Mutations in an antibody Fv designed against a TrmB domain protein

The starting design is an antibody Fv modelled on a largely helical, positively charged patch of its target, the transcription regulator TrmB N-terminal domain-containing protein. Every structure and binding outcome here is computed, and none is measured.

Target: MSFHPAIGGYLMDITPTQKAILVDLLLHNDDKAGNIARRTGRHRNSVSRSFQDLLDAGFVQEKGGGVYRLTDRGRESAIGLVKPQIDVYEA

Starting design: VH: EVQLVQSGAEVKKPGSSVKVSCKASGYTFDDYWISWVRQAPGQGLEWMGEIETFDGLTYYAQKFQGRVTITADESTSTAYMELSSLRSEDTAVYYCARAFSFDIPGLKYWGQGTLVTVSS VL: NFMLTQPHSVSESPGKTVTISCTRSSGSIRDQYVQWYQQRPGSAPTTVIYRDNERPSGVPDRFSGSIDSSSNSASLTISGLKTEDEADYYCQSHDDSVDAAVFGGGTKLTVL

Backbone model:
């Protein structure tokens, strides 16, 4: 059994670009897609597509003026992506 | 009112270079990407590359890497595409095109096209 | 790197419905948005669909786009076909692995 059965089963098939967006918003706060694309070194079209998936899934939401923020669900997911082994498996 | 006006047709010899201009008007030049797409006679559309006019960031198709240079001049609202080491198979109509917006994929406004003929 | 494959030609009668396919060779068609362009002879292309299924202002609602994950393809559907719809149609998507646009080979639509 993997050390991450429940977390692995909870984590969606998140693409590298989706992960980059979630982590960037967690670390750099609310921002525009263009700034995230530049900061993460990813193409604007890839970021644009991934934002739509994240919006539809309820992981991010628009604040206005083209600025996005993490929802509570998105924040939980982003934390899990940066702290994958915090649980009871502390070595 | 958005317009992209390209430079005129060119006849070039193999091994030379061509530089096509694309003058933009009717919008804020720095807010949008400019893409370059070519079409050989009787053939389909082929993407060559693009530039973010704000800071000059470029992306190029692998096929043209090393031969294509895309630039932009904010002061004249003009983008340029230069293709070097020309061959006969580079004979094509070259288009510049502007995106719908920064965040919306797709090419909304197209220049009229520039025919480049490569022959000896 | 992936290719987008379209039929070379399709034809249909005025008033009928035609569907033009665009099949992605590797990776999922849903990974990136698909655009559709119309090009009449001697003219620059114009956009008829962007973001899979959205129409720019001025494009009639008889043009529609769709995605089919099971066949890994996008489709452009034109209903109520008119003679002015006779043109070449290209699908286009983004290849994230090389940060490049990819066009399909194009489809000549003939309205008989």
């Amino acid at each position: 059994m993997s050390f991450h059965p429940a977390i692995g089963g909870y984590l969606m098939d998140i693409t590298p670009t989706q992960k980059a967006i979630l982590v960037d918003l967690l670390l750099h706060n609310d921002d525009k897609a263009g700034n995230i694309a530049r900061r993460t070194g990813r193409h604007r079209n890839s970021v644009s597509r991934s934002f739509q998936d994240l919006l539809d899934a309820g992981f991010v939401q628009e604040k206005g003026g083209g600025v996005y923020r993490l929802t509570d669900r998105g924040r939980e997911s982003a934390i899990g992506l940066v702290k994958p082994q915090i649980d009871v498996y502390e070595a | 009112e958005v317009q992209l006006v390209q430079s005129g047709a060119e006849v070039k010899k193999p091994g030379s270079s061509v530089k096509v201009s694309c003058k933009a008007s009717g919008y804020t030049f720095d807010d949008y990407w400019i893409s370059w797409v070519r079409q050989a006679p009787g053939q389909g559309l082929e993407w060559m590359g693009e530039i973010e006019t704000f800071d000059g960031l470029t992306y190029y198709a692998q096929k043209f890497q090393g031969r294509v240079t895309i630039t932009a001049d904010e002061s004249t609202s003009t983008a340029y595409m230069e293709l070097s080491s020309l061959r006969s198979e580079d004979t094509a109509v070259y288009y510049c095109a502007r995106a719908f917006s920064f965040d919306i994929p797709g090419l909304k406004y197209w220049g009229q096209g520039t025919l480049v003929t490569v022959s000896s | 790197n992936f290719m987008l494959t379209q039929p070379h030609s399709v034809s249909e009668s005025p008033g009928k419905t035609v569907t033009i396919s665009c099949t992605r060779s590797s990776g999922s068609i849903r990974d990136q948005y698909v655009q559709w362009y119309q090009q009449r002879p001697g003219s620059a292309p114009t956009t008829v669909i962007y973001r899979d299924n959205e129409r720019p202002s001025g494009v009639p609602d008889r043009f529609s786009g769709s995605i089919d994950s099971s066949s890994n393809s996008a489709s452009l559907t034109i209903s109520g076909l008119k003679t002015e719809d006779e043109a070449d149609y290209y699908c286009q998507s983004h290849d994230d692995s090389v940060d490049a646009a990819v066009f399909g080979g194009g489809t000549k639509l003939t309205v008989l």

Binder residues are marked HC (heavy chain) or LC (light chain) and numbered sequentially along each chain, not by an antibody scheme.

HC E50 forms a salt bridge with target R44 and a hydrogen bond with target H43, while HC E52 and HC D55 pair with target R38. HC W33 and HC F102 lie against target R44, and HC Y59, LC H94 and LC D99 gather around target H43. Further along the site, the HC D103 backbone bonds to target S48, and LC Y33 rests on target R49 and Q52. Each round is built on and compared with the reference, the best design so far.

Round 1. As far as binding the target goes, LC D99L in CDR-L3 is predicted to be detrimental. The aspartate lies against target H43, whereas the leucine variant cannot be placed with confidence. Leucine is similar in size but has no charge or polar group, which suggests that polarity matters beside this histidine. The starting design remains the reference.

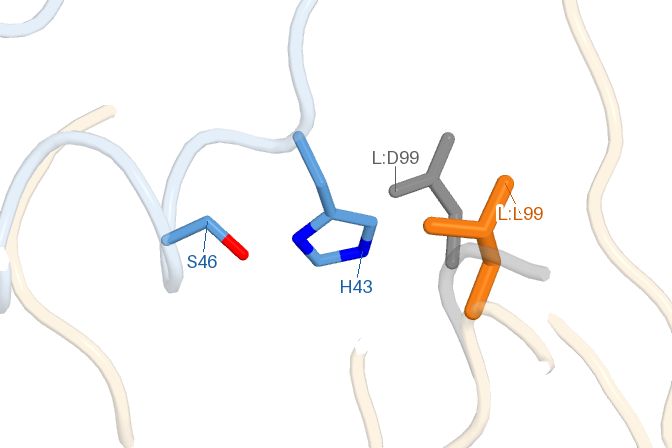
LC D99L with target H43 and S46, showing the old side chain in gray, the new one in orange and target residues in blue. Dashes in these pictures mark polar contacts in a single prediction; the text goes by what most predictions agree on, which may be fewer bonds.

Round 2. LC Y33F in CDR-L1 is roughly binding-neutral in the prediction. Without its hydroxyl, the ring still covers target R49 and Q52. A new salt bridge from LC D52 to target R49 may offset the loss of hydrogen bonds from the LC R30 backbone to target R49 and from LC H94 to target S46. The reference is unchanged.

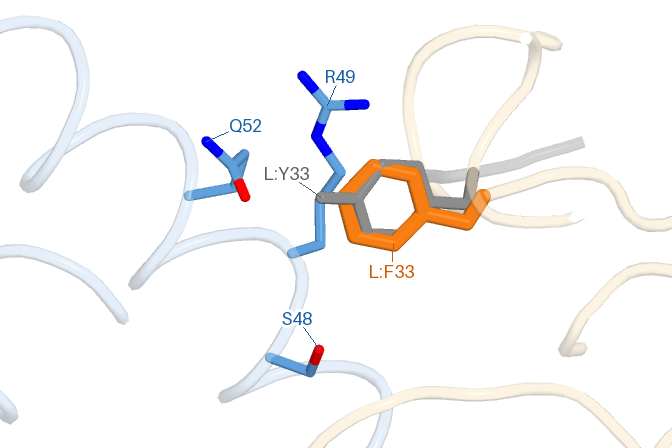
LC Y33F with target S48, R49 and Q52.

Round 3. Put simply, HC E50T in CDR-H2 is expected to make this binder hold the target less tightly. Glutamate engages both target H43 and R44, and the variant yields no reliable placement. Threonine is shorter and uncharged, so it probably cannot replace those bonds. HC E50 stays.

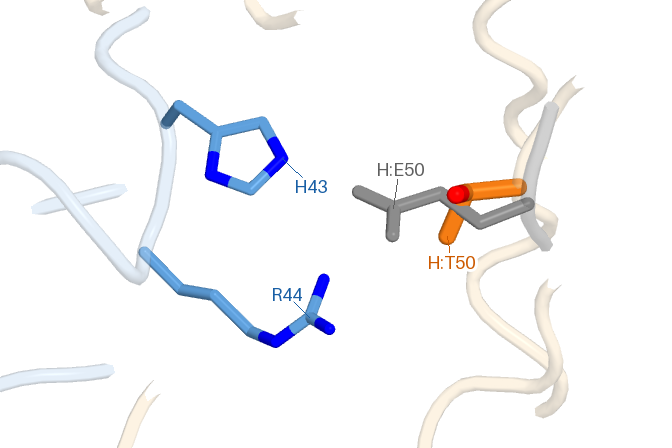
HC E50T, laid onto the earlier design's pose, with target H43 and R44.

Round 4. Swapping in HC F102N in CDR-H3 leaves a stronger predicted binder. Phenylalanine sits against target G34 and R44, while asparagine only grazes target R38 and R44. However, HC D103 gains a hydrogen bond to the backbone of target G34, and LC Y33 gains one to target Q52. Removing the ring may give the neighbouring aspartate room to reach the helix. This variant becomes the reference.

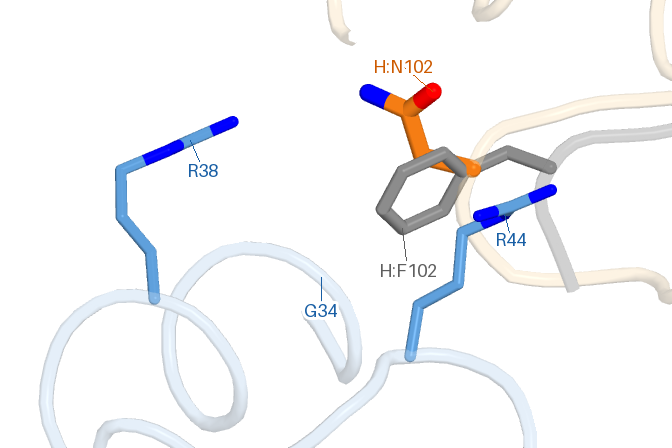
HC F102N with target G34, R38 and R44.

Round 5. LC D31R in CDR-L1 is modelled as probably a better binder. Both side chains make only marginal contact with target R49, and LC D96 loses its hydrogen bond to target S46. These contacts do not explain the gain. The mutation is carried forward.

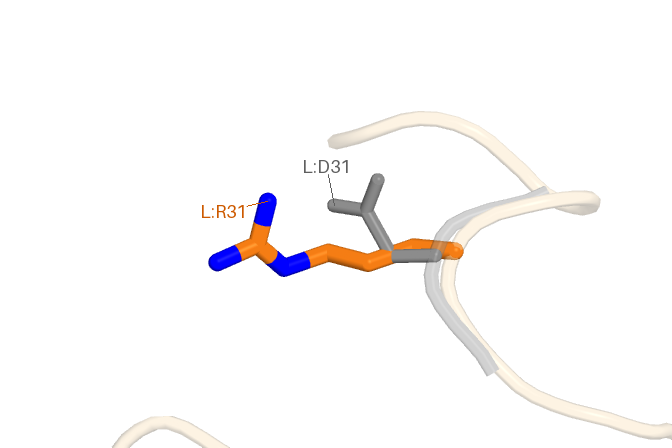
LC D31R, with no target residue close enough to be drawn.

Round 6. The LC D99L change, repeated on the updated reference, severely hurts predicted binding. Aspartate still rests on target H43, and leucine again leaves the placement uncertain. A loss in both backgrounds supports the inference that a hydrocarbon side chain suits this position poorly. LC D99 stays.

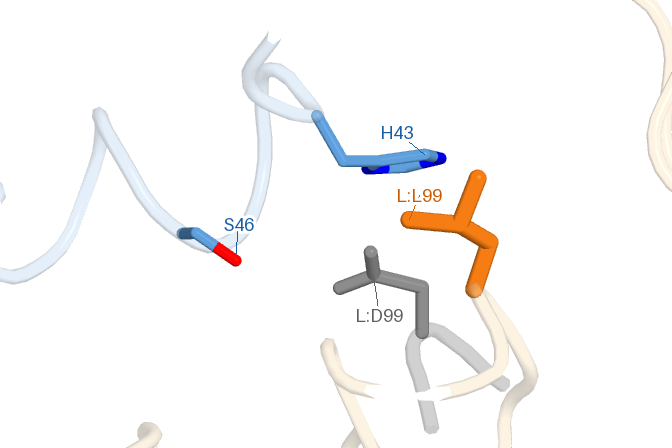
LC D99L with target H43 and S46.

Round 7. For binding the target, HC W33Y in CDR-H1 together with HC F54G in CDR-H2 is computed to be detrimental. Tyrosine keeps the tryptophan's contact with target R44. In the reference HC F54 lies against target R38, but glycine has no side chain and makes no lasting contact. That lost packing is a plausible cause, although this round does not separate the mutations. Neither is kept.

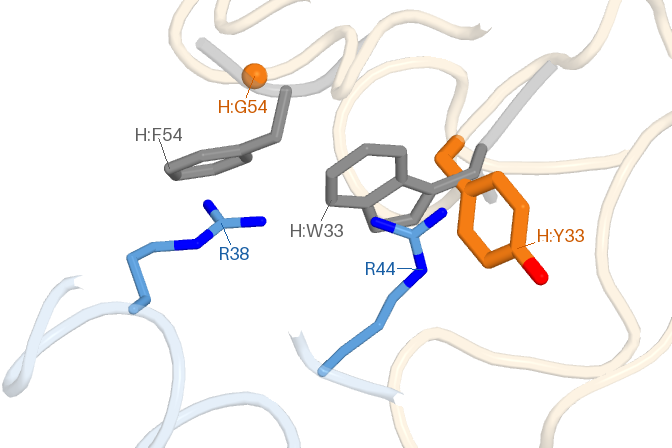
HC W33Y and HC F54G with target R38 and R44.

Round 8. HC F54E with LC D99S is a predicted loss for binding. Serine stays against target H43, but glutamate fails to hold target R38 despite its complementary charge. HC D55 pairs with that arginine, and HC P105 settles against target S48. Hydrogen bonds from HC D103 to target G34 and from LC Y33 to target Q52 disappear. LC R30 also loses its backbone bond to target R49 and brings its own positive charge close to it. Either mutation could be responsible, and the reference stands.

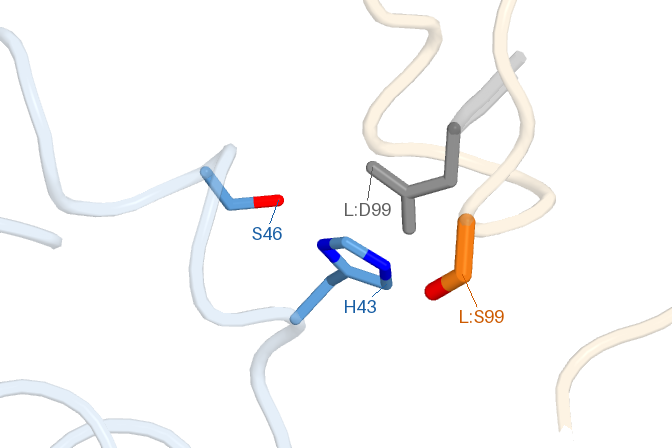
LC D99S with target H43 and S46.

Round 9. HC P105S in CDR-H3 is expected to make the binder hold the target far less tightly. Proline only brushes target N45 and S48, whereas serine and LC H94 both gain hydrogen bonds to target N45. The contacts therefore do not account for the loss. Proline restricts the backbone and may keep the loop in a shape that fits the site. It is retained.

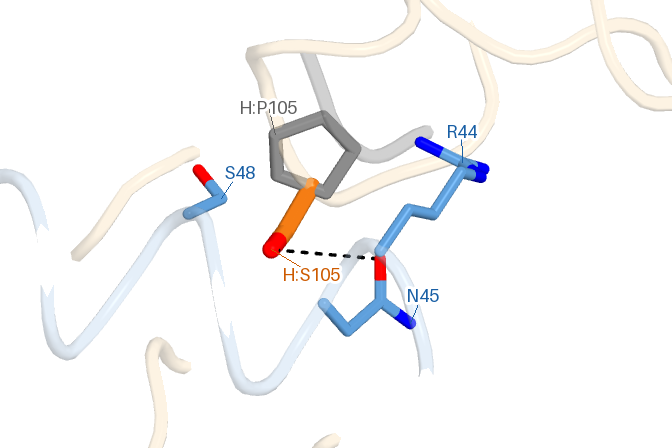
HC P105S with target R44, N45 and S48.

Round 10. Swapping in HC F54W leaves a weaker predicted binder. Phenylalanine's packing against target R38 gives way to glancing contact with target R38 and R44, and HC E52 loses its salt bridge to target R38. The larger ring seems to fit poorly around this arginine. The reference is unchanged.

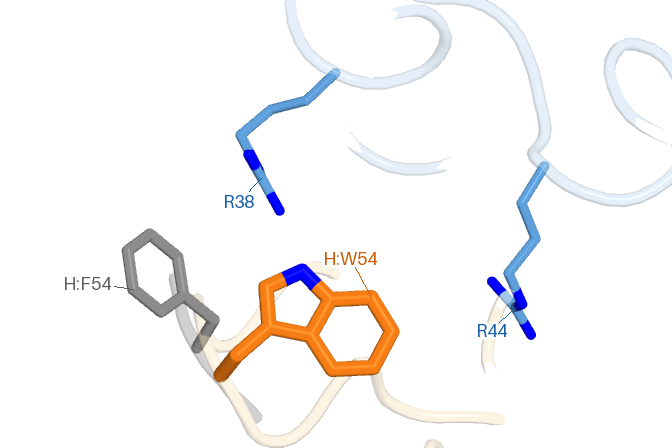
HC F54W with target R38 and R44.

Round 11. LC R31Y is modelled as probably a worse binder. Tyrosine, like arginine and aspartate before it, only skims target R49. Arginine ranks highest of the three for reasons the contacts do not reveal, and it stays.

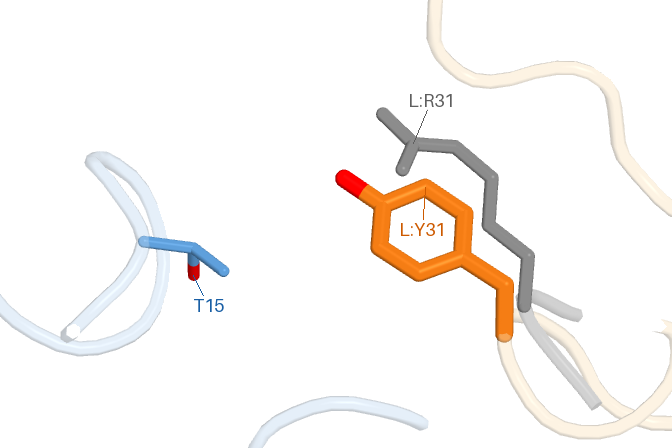
LC R31Y with target T15.

Round 12. The LC R30Y change in CDR-L1 hurts predicted binding. The arginine bonds to target R49 through its backbone, while tyrosine lies against that residue and hydrogen bonds to it and to target D53. Salt bridges form from HC E52 to target R44 and from HC D55 to target R38, and HC P105 meets target S48. LC Y33 loses its bond to target Q52, but the contacts overall offer no clear explanation: a busier interface need not rank higher. LC R30 is retained.

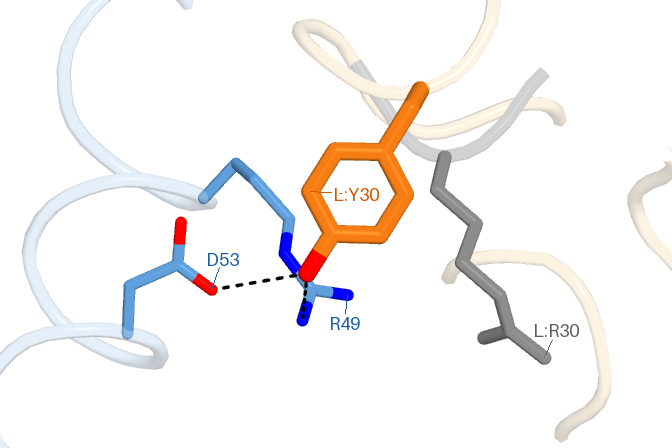
LC R30Y with target R49 and D53.

Round 13. As far as binding goes, LC Y33F combined with LC A101E in CDR-L3 is predicted to be beneficial. Phenylalanine gives up the hydrogen bond to target Q52 but lies across target S48, R49 and Q52. Where alanine makes no lasting contact, the longer glutamate accepts a hydrogen bond from target N45, which HC P105 now also rests against. LC Y33F alone is about neutral in round 2, so the glutamate is the likelier contributor, although that comparison uses an earlier reference. Both mutations are carried forward.

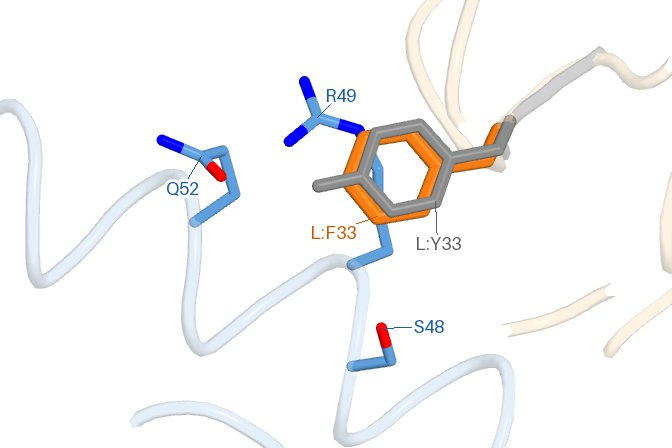
LC Y33F with target S48, R49 and Q52.

Round 14. HC E52D in CDR-H2 is a computed gain for binding. Both acids form a salt bridge with target R38, so the contacts do not distinguish them. Aspartate is one methylene shorter and may hold the pairing with less flexibility to give up. This variant becomes the reference.

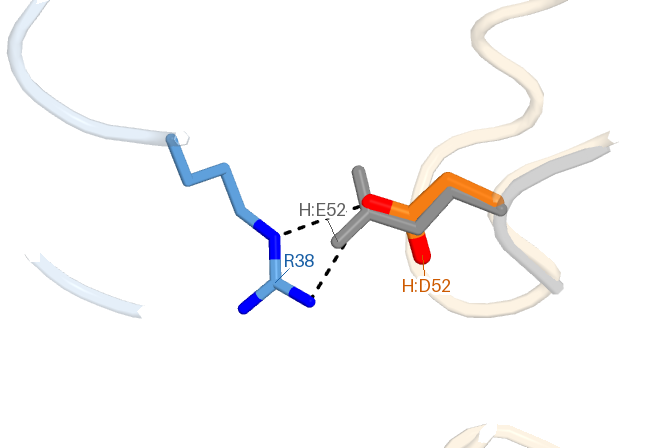
HC E52D with target R38.

Round 15. Put simply, HC S101W in CDR-H3 with LC D99Y is expected to make the binder hold the target much less tightly. Serine lightly touches target R44, while tryptophan finds no stable partner. Tyrosine keeps the contact with target H43 and extends to target R42. HC N102, HC D103 and HC P105 gain packing against target G66, R44 and S48, respectively. However, the backbone bonds from HC D103 to target S48 and from LC R30 to target R49 are lost, as is the bond from LC Q32 to target S46. The added bulk may shift the loops, though neither mutation can be singled out. Both are dropped.

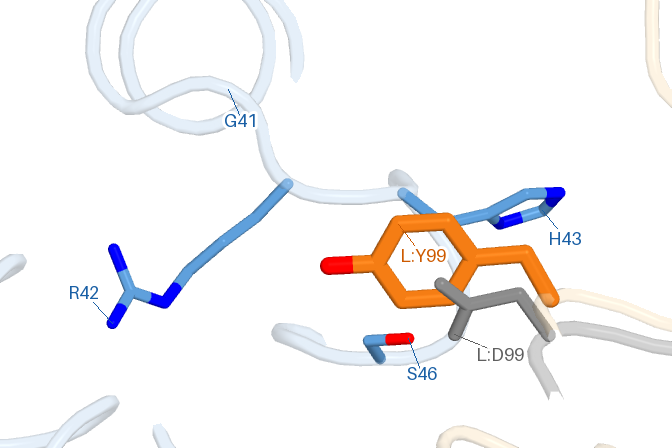
LC D99Y with target G41, R42, H43 and S46.

Round 16. Swapping in HC W33D leaves a weaker binder in the model. Aspartate keeps contact with target R44 and adds a salt bridge to it. At target R49, the LC R30 backbone bond gives way to LC Q32 packing and an LC D52 salt bridge, and at target S46, LC H94 replaces LC Q32 as the bonding partner. Since HC E50 already pairs with target R44, a broad ring may serve that arginine better than another acid. The reference stands.

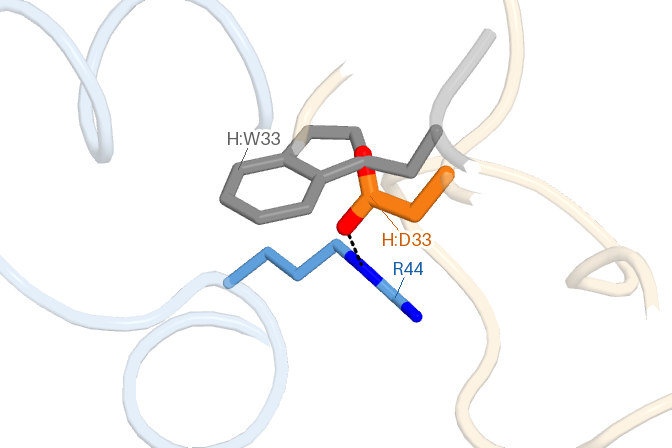
HC W33D with target R44.

Round 17. The HC W33Y change is about neutral for predicted binding. Tyrosine lies against target R44 as tryptophan does, although HC P105 loses its packing against target N45. Either ring appears adequate, which points to HC F54G as the likelier cause of the loss in round 7, on an earlier reference. HC W33 is retained.

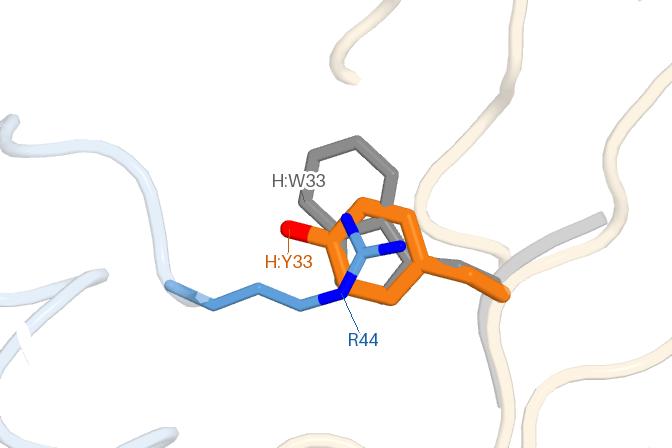
HC W33Y with target R44.

The best design of the series is the round 14 variant, which carries HC E52D, HC F102N, LC D31R, LC Y33F and LC A101E. It ranks far above the start for predicted binding, and its interface is modelled with confidence.

Final design: VH: EVQLVQSGAEVKKPGSSVKVSCKASGYTFDDYWISWVRQAPGQGLEWMGEIDTFDGLTYYAQKFQGRVTITADESTSTAYMELSSLRSEDTAVYYCARAFSNDIPGLKYWGQGTLVTVSS VL: NFMLTQPHSVSESPGKTVTISCTRSSGSIRRQFVQWYQQRPGSAPTTVIYRDNERPSGVPDRFSGSIDSSSNSASLTISGLKTEDEADYYCQSHDDSVDAEVFGGGTKLTVL

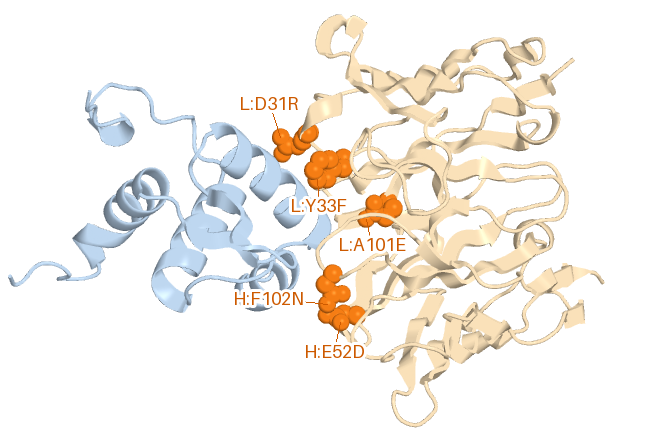
The whole final complex, with the target in pale blue, the binder in pale orange and side chains that differ from the start as orange spheres.

The predictions favour a binder that meets target R38 and R44 with both an acid and an aromatic ring. Target R44 takes HC E50 with tryptophan or tyrosine at HC 33, and target R38 takes the short acid HC D52 with HC F54. Target H43 bonds to HC E50 and is flanked by HC Y59, LC H94 and LC D99, where aspartate is preferred.

Elsewhere, the favoured design has a glutamate at LC 101 reaching target N45 and a ring at LC 33 over target R49 and Q52. In CDR-H3 it has proline at HC 105 and a small polar residue at HC 102, beside HC D103, which bonds to the backbone of target A33 and G34. LC Q32 and LC R51 add hydrogen bonds to target S46 and Q52. Arginine is preferred at LC 30 and LC 31, although the contacts do not show why.

The predictions disfavour leucine at LC 99, serine at HC 105, threonine at HC 50, an acid in place of the HC 33 ring, a larger ring at HC 54, and bulky aromatics introduced together at HC 101 and LC 99. Removing the HC 54 ring is probably also costly. An added hydrogen bond or salt bridge does not by itself improve predicted binding, particularly when it comes at the expense of aromatic packing or the loop's proline.